Researcher: The target is a DUF4262 domain-containing protein from Actinomycetota, or possibly one domain of it: MSELQYEPMEHMEKLQWMLDTNGWGIEPVKPITGDSPRAGYSYTFGLKSLIGYPDLAIFGLAPAAARGLLDLIITHLRSGGELPVGQPFNGLLDNDLVSVLVDVALPRHAALFPTLPLIYKNDEWQVRQFIWPDRSGALPWDDTWPEELRFAQPILNSF

The starting binder is a nanobody, numbered sequentially along its chain: QVQLVESGGGSVQPGESLRLSCQASGRSFRFPLLAWYRQAPGKQRELVARIFRLNSIEYGDSAWGRFTISRDNTRNTVYLQMTSLNVEDTAVYYCNGIGLSILGGGELHEYWGRGTQVTVSS

A model of the two together, with the target as the first chain:
């Protein structure tokens, strides 16, 4: 479904419908090109109210894949599962590739998540970033992390 | 190509137990999510149980209290232990696997087995 046009009233109605229907939703954000480029990303809204968990963000994956991964994570959390923060773990990607969750440094990066203050109506929300490896299992802070992937996956925890 | 292969189905009497197994064939592909679904004749396929590689478990309504899902990550095998079987449990049971690749900007993929018949009758 196209996300090319947002009217302030229409967008808010869509967000509220997702909250009313599912308790949470996903905002896909297209990449910006030009003088101040930024990678595309997806982030959730509503997880704080629904399950008391920070909202989640994923950079550099296609929106359909990000949606599928977020669905897996949230299903796991709603089933009473836990996920470590700041330490590598497997179990979400094929073939035991590791991933990491990190807390996003707020308020430094808060402008990336404009839907969150809109729906929560305060500044008490938090975001965790899901960090994926390259095809060899390297993470963005490893010496072997490909330079071409640094733009796709900025790391938002101040590391 | 990855194929999920179910085994352990068969005919049993009410009150008996069965254990279903499902293993990938063709390659050693490890799924983050494995599940059992079932479909009785004339009914829609329904979730029986799903298990994450992270060990969280979700049971469908019909399985609650009688069935146990488990997985052996070393063998890439998912099991469904069914106890106290009754006639309403007669169905084809399907293994389901969901994987997520980070290659090419990411891809969600879903695999289904061919199913194994479970028949409960006196």
């Amino acid at each position: 479904m196209s996300e090319l046009q947002y009217e302030p009233m229409e967008h808010m109605e869509k967000l509220q419908w997702m909250l009313d229907t599912n308790g949470w939703g996903i905002e896909p954000v297209k990449p910006i090109t030009g003088d101040s480029p930024r990678a595309g990303y997806s982030y959730t809204f509503g997880l704080k109210s629904l399950i008391g968990y920070p909202d989640l963000a994923i950079f550099g994956l296609a929106p359909a894949a990000a949606r599928g991964l977020l669905d897996l994570i949230i299903t796991h959390l709603r089933s009473g599962g836990e996920l470590p923060v700041g330490q590598p773990f497997n179990g979400l990607l094929d073939n035991d590739l590791v991933s990491v969750l990190v807390d996003v440094a707020l308020p430094r990066h808060a402008a990336l998540f404009p839907t969150l203050p809109l729906i929560y109506k305060n500044d008490e929300w938090q975001v965790r970033q899901f960090i994926w490896p390259d095809r060899s299992g390297a993470l963005p802070w490893d010496d072997t992390w490909p330079e071409e992937l640094r733009f796709a996956q900025p790391i938002l925890n101040s590391f | 190509q990855v194929q999920l292969v179910e085994s352990g189905g068969g005919s049993v009497q009410p009150g008996e137990s069965l254990r279903l197994s499902c293993q990938a064939s063709g390659r050693s592909f490890r799924f983050p999510l494995l599940a059992w679904y079932r479909q009785a004749p004339g009914k829609q396929r329904e979730l029986v149980a799903r298990i994450f590689r992270l060990n969280s478990i979700e049971y469908g309504d019909s399985a609650w209290g009688r069935f146990t899902i488990s997985r052996d990550n070393t063998r890439n095998t998912v099991y469904l232990q069914m106890t106290s079987l009754n006639v309403e449990d007669t169905a084809v049971y399907y293994c389901n696997g969901i994987g997520l690749s980070i290659l090419g900007g990411g891809e969600l993929h879903e695999y289904w087995g061919r199913g194994t018949q479970v028949t409960v009758s006196s």

Where does it sit?

Modeller: On a target helix carrying L69, L72 and H76, and on neighbouring loops, where L92 and L93 lie beside the acidic D94 and D96. All structures and outcomes here are computed, not measured in an assay.

Researcher: The first trial combines R30S, S56A and L108D. In CDR1, R30 salt-bridges target D96 and hydrogen-bonds to N95; in CDR2, S56 hydrogen-bonds to target H76; in CDR3, L108 grazes target G68. Is binding gained or reduced?

Modeller: Sharply reduced, in the prediction, with no reliable pose. Lost polar contacts or a new charge near the helix could be responsible, but the swaps can't be separated.

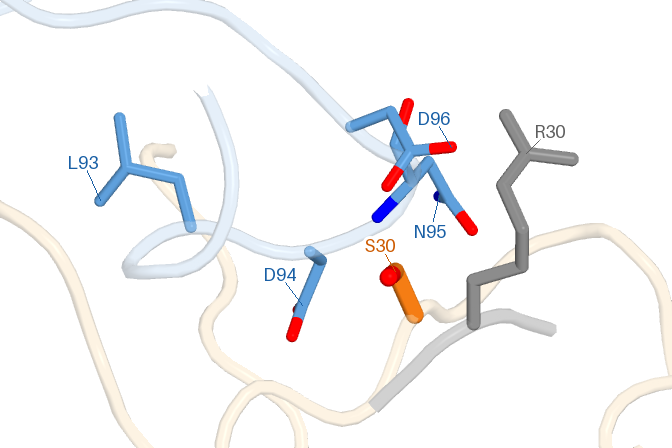
R30S overlaid on the earlier pose near target N95 and D96, with the old side chain gray, the new one orange and the target blue. These views use one predicted model apiece and draw its polar contacts as dashes; some don't hold up in repeat predictions, and the text doesn't count them.

Researcher: Does R30N alone, at that same contact with target N95 and D96, undermine the running best?

Modeller: No, it is predicted to keep pace. Asparagine hydrogen-bonds to D96 and leaves N95, so the salt bridge seems dispensable.

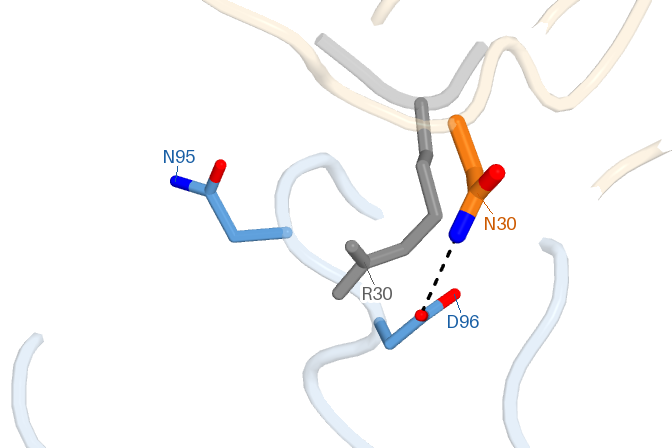
R30N beside target N95 and D96.

Researcher: In CDR3, L100 rests on target L69, and its backbone hydrogen-bonds to D94. Should L100F bind worse?

Modeller: No, it should bind far better, and becomes the running best. The ring keeps those contacts and adds target A65, G68 and L93. It probably fills a hydrophobic hollow between helix and loop, outweighing a few contacts lost elsewhere.

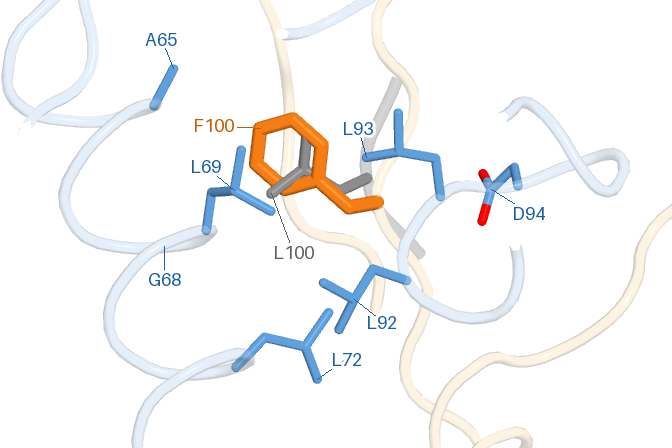
L100F among target A65, G68, L69, L93 and D94.

Researcher: Next come G99I, G104D and G106P in CDR3. G99 brushes target D94, G106 brushes A65, and G104 has no lasting partner. Enhancing or reducing?

Modeller: Expected to be neither. I99 meets target D94, D104 salt-bridges R135 and P106 lies against L61. Binder F100 and S101 each lose a backbone hydrogen bond to D94, which may cancel the gains.

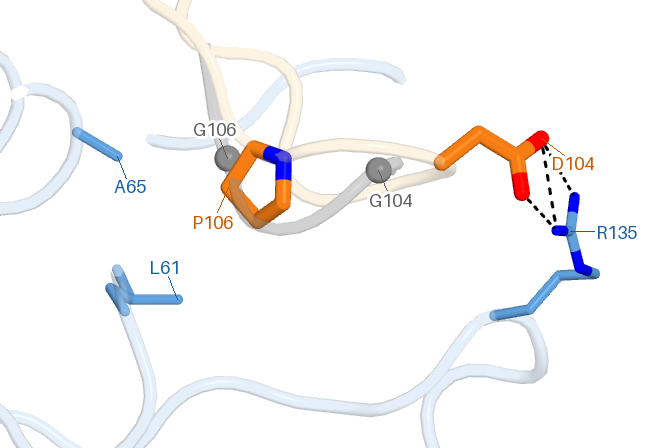
G106P and G104D near target L61, A65 and R135.

Researcher: Do S28N, N55G and I98K, one in each CDR, make a better binder? S28 skims target N95, I98 skims L72, and N55 has no steady contact.

Modeller: Yes, a better one by prediction, and all three carry forward. N28 still only skims N95, and G55 and K98 hold no steady contact. Binder H109 now packs against target D94, but the contacts don't explain the gain or single out a swap.

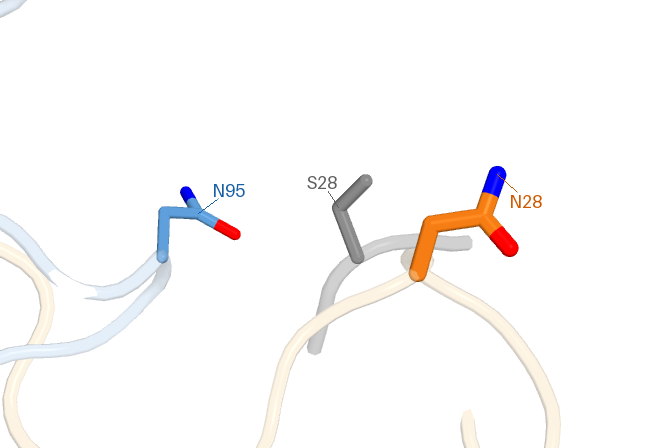
S28N beside target N95.

Researcher: In CDR2, F52 covers target L72, T75 and H76; L54 nestles among H76, L83, G91 and L92; and E58 grazes S79. Is binding gained or reduced with F52W, L54E and E58R?

Modeller: Predicted binding is reduced. W52 adds target L92 and a hydrogen bond to S79, which R58 also touches. But E54 keeps only H76, and binder S56 loses its hydrogen bond there. A carboxylate in a greasy patch is a plausible cause, though not isolated.

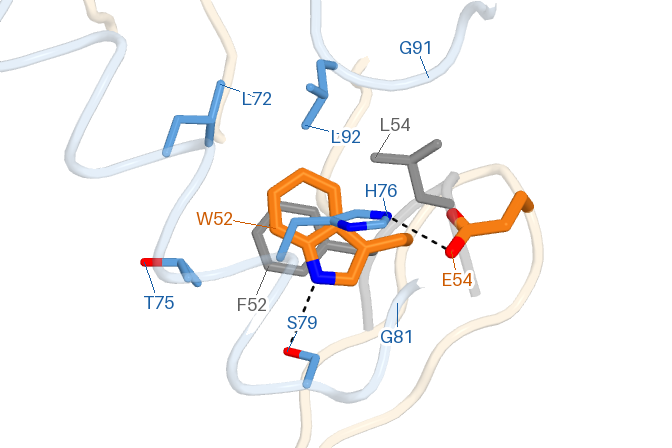
F52W and L54E near target L72, T75, H76, S79 and L92.

Researcher: P32 in CDR1 leans on target L92 and L93. Does P32A undermine that design?

Modeller: No, it builds on it in the prediction and becomes the running best. Alanine keeps only L92, while binder E58 gains a hydrogen bond to target S79. Removing proline's constraint may let the binder settle more comfortably.

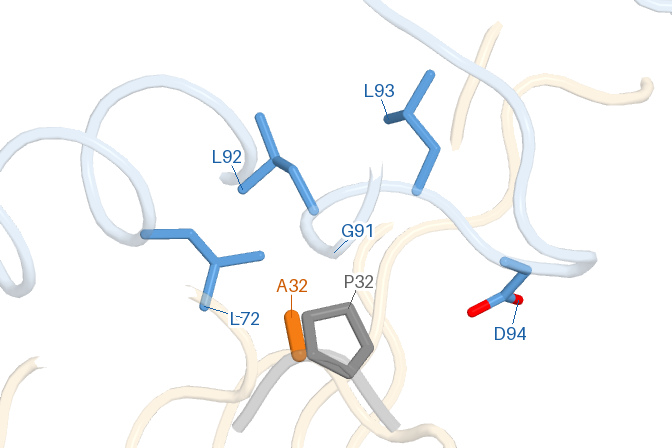
P32A beside target L92 and L93.

Researcher: G104 still has no steady partner. Should G104D by itself bind worse?

Modeller: No, it should bind about the same. The salt bridge to target R135 doesn't reappear, so the aspartate probably faces solvent.

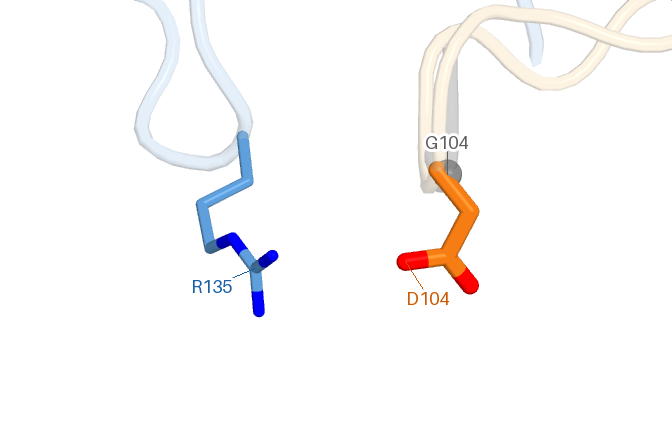
G104D near target R135.

Researcher: I102 in CDR3 touches target L61 and W132. Is I102L expected to enhance affinity or reduce it?

Modeller: Expected to do neither. Leucine keeps W132 and trades L61 for target L93 and P133, apparently an even exchange of nonpolar surface.

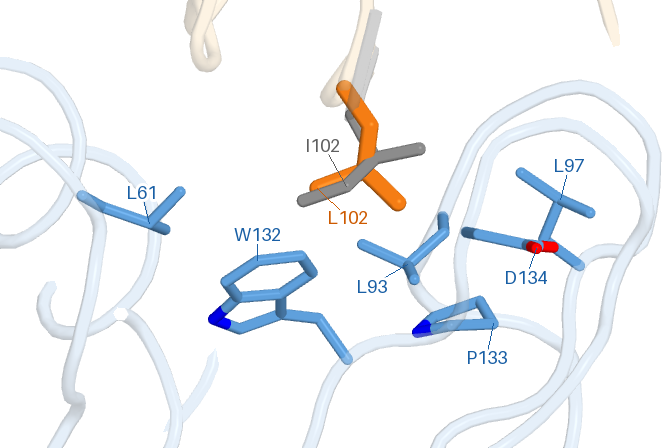
I102L among target L61, L93, W132 and P133.

Researcher: G99 brushes target L72 and D94, G106 brushes A65, and L108 now rests on G68 and L72. Do G99P, G106P and L108V make a better binder?

Modeller: No, a far poorer one is predicted, without a dependable pose. G106P was tolerated in another combination, so suspicion leans toward proline distorting CDR3 at 99 or valine falling short at 108. Neither is isolated.

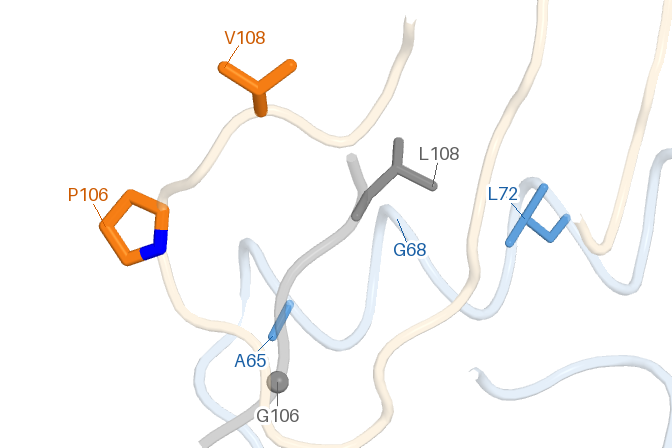
L108V and G106P overlaid on the earlier pose near target A65, G68 and L72.

Researcher: R30 still salt-bridges target D96. Is binding gained or reduced with R30M?

Modeller: Neither; predicted binding is unchanged, although methionine makes no lasting contact. As with asparagine, the bridge seems worth little, perhaps because water competes for exposed charges.

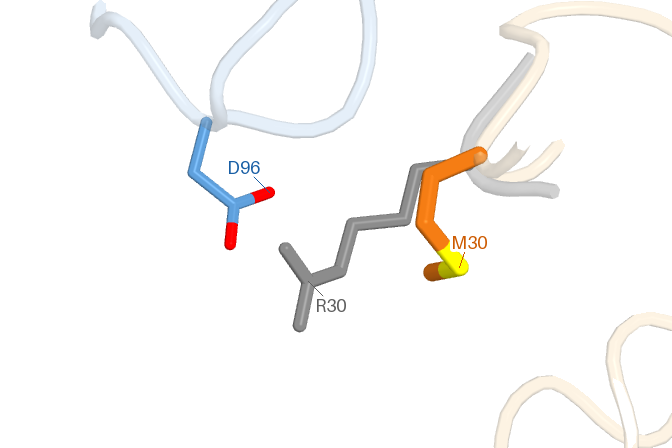
R30M near target D96.

Researcher: F100 sits among target A65, G68, L69 and L93, with its backbone bonded to D94. Does F100W undermine that?

Modeller: No, it keeps pace in the model. Tryptophan exchanges G68 for target L61 and hydrogen-bonds to A65's backbone. The hollow seems to accept either aromatic ring, so F100 stays.

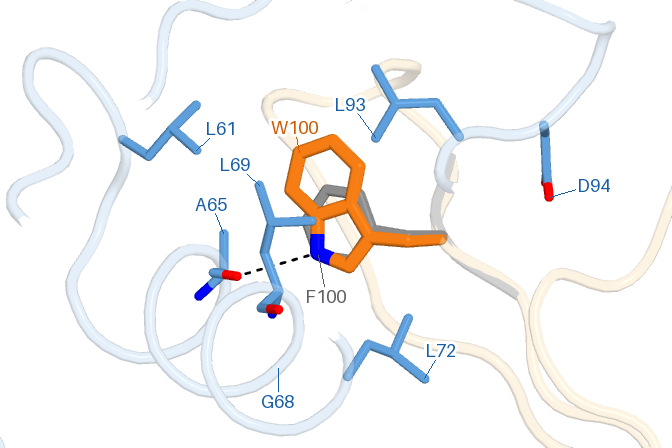
F100W among target L61, A65, L69, L93 and D94.

Researcher: R53 in CDR2 touches target G91 and also salt-bridges D96. Should R53A bind worse?

Modeller: No, about the same is predicted. Alanine keeps G91 and loses the bridge. Either binder arginine appears expendable singly, though no trial removes both.

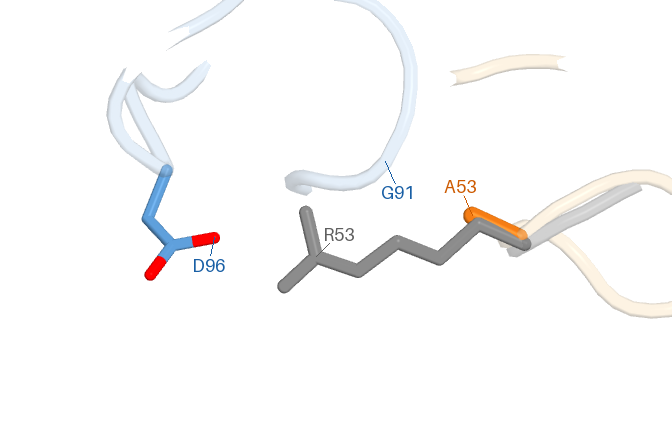
R53A near target G91 and D96.

Researcher: Is G99L, replacing the glycine that skims target L72 and D94, enhancing or reducing?

Modeller: Expected to be neither. Leucine lies against D94, and binder R27 and R30 gain polar contacts with that residue, while F100 and H109 each lose a hydrogen bond to it. The exchange seems to balance.

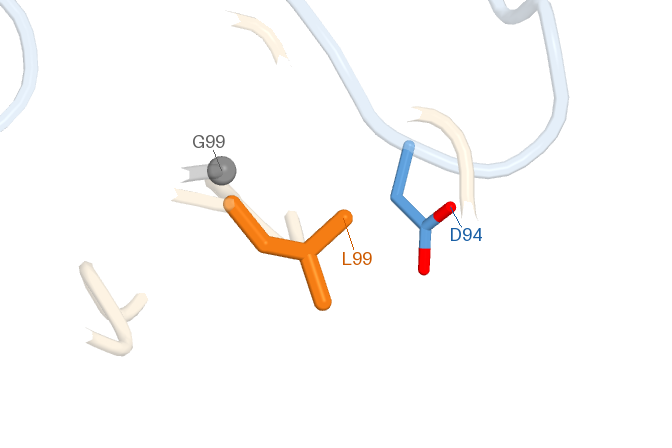
G99L beside target D94.

Researcher: Is F100I a better binder, with isoleucine replacing the ring against target A65, G68, L69 and L93?

Modeller: No, it is predicted to be poorer. Isoleucine keeps the backbone bonds to target D94 and picks up L72, but loses A65. Leucine missed A65 too, whereas both aromatics reach it, suggesting that the hollow needs a broad ring.

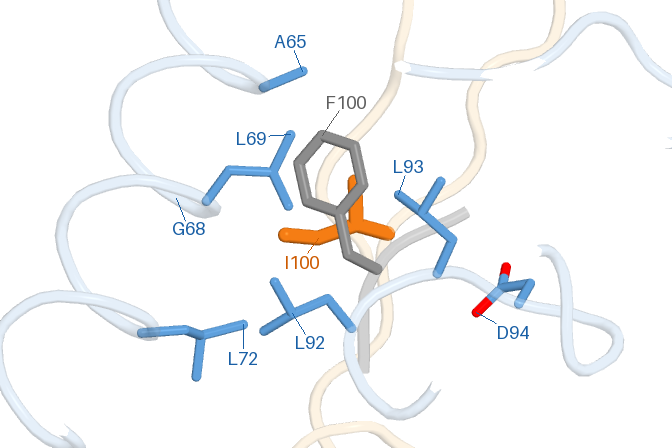
F100I among target A65, G68, L69, L72 and L93.

Researcher: R53 contacts target G91 and D96; L54 contacts H76, L83, F89, G91 and L92; and L108 contacts G68 and L72. Is binding gained or reduced with R53K, L54I and L108F?

Modeller: Reduced, by prediction. K53 and F108 keep their partners, but I54 loses target L83 and F89, and binder F100 shifts off G68. Isoleucine's early branch may limit its reach, or F108 may crowd F100; the trial can't say which.

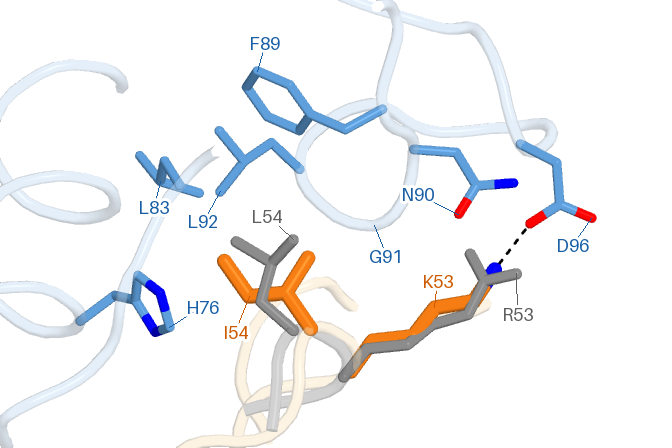
L54I and R53K near target H76, L83, F89, G91 and D96.

Researcher: S101 in CDR3 only grazes target D94. Does S101N undermine the running best?

Modeller: No, it should keep pace. Asparagine grazes D94 just as lightly, so this side chain probably contributes little.

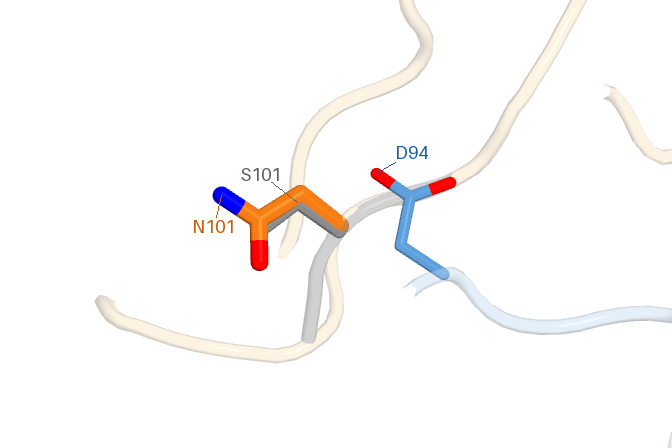
S101N near target D94.

Researcher: G55 in CDR2 holds no steady contact. Should G55E bind worse?

Modeller: No, it should bind about the same. Glutamate finds no partner either, and presumably stays in solvent.

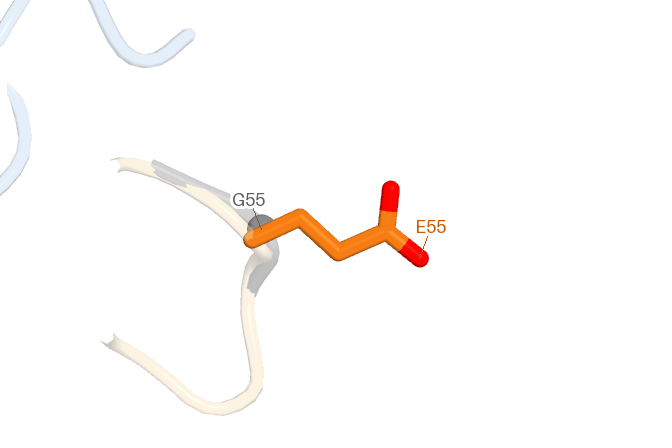
G55E, with no target residue close enough to draw.

Researcher: Which design is best overall?

Modeller: The one carrying S28N, P32A, N55G, I98K and L100F. It is predicted to bind far better than the start, with a confidently modelled interface: QVQLVESGGGSVQPGESLRLSCQASGRNFRFALLAWYRQAPGKQRELVARIFRLGSIEYGDSAWGRFTISRDNTRNTVYLQMTSLNVEDTAVYYCNGKGFSILGGGELHEYWGRGTQVTVSS

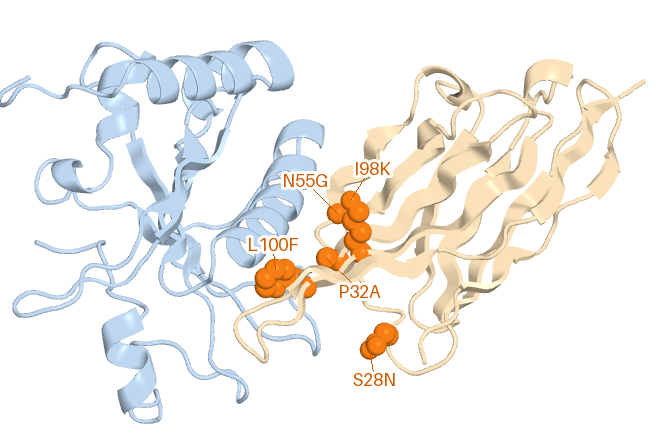
The whole final complex, with the target pale blue, the binder pale orange and side chains that differ from the start as orange spheres.

Researcher: What does this target want from a binder?

Modeller: The predictions favor well-fitted hydrophobic packing. The clearest preference is phenylalanine or tryptophan at binder position 100, between target A65, L69 and L93, with its backbone bonded to D94. Alanine beats proline at 32, beside target L92.

They also favor keeping binder L54 against target L83, F89 and L92, F52 and L108 on the helix around L72, and S56 bonded to H76, although these were only swapped in groups. N28, G55 and K98 likewise earn their place as a group, with K98 lying against target L72 in the final model. Binder position 102 accepts isoleucine or leucine beside target W132.

Salt bridges to target D96 or R135 show little predicted benefit, and binder positions 30, 53, 55, 101 and 104 tolerate the single swaps tried. Avoid leucine or isoleucine at 100 and, more tentatively, proline at 99 and charged or differently shaped side chains at 54 and 108.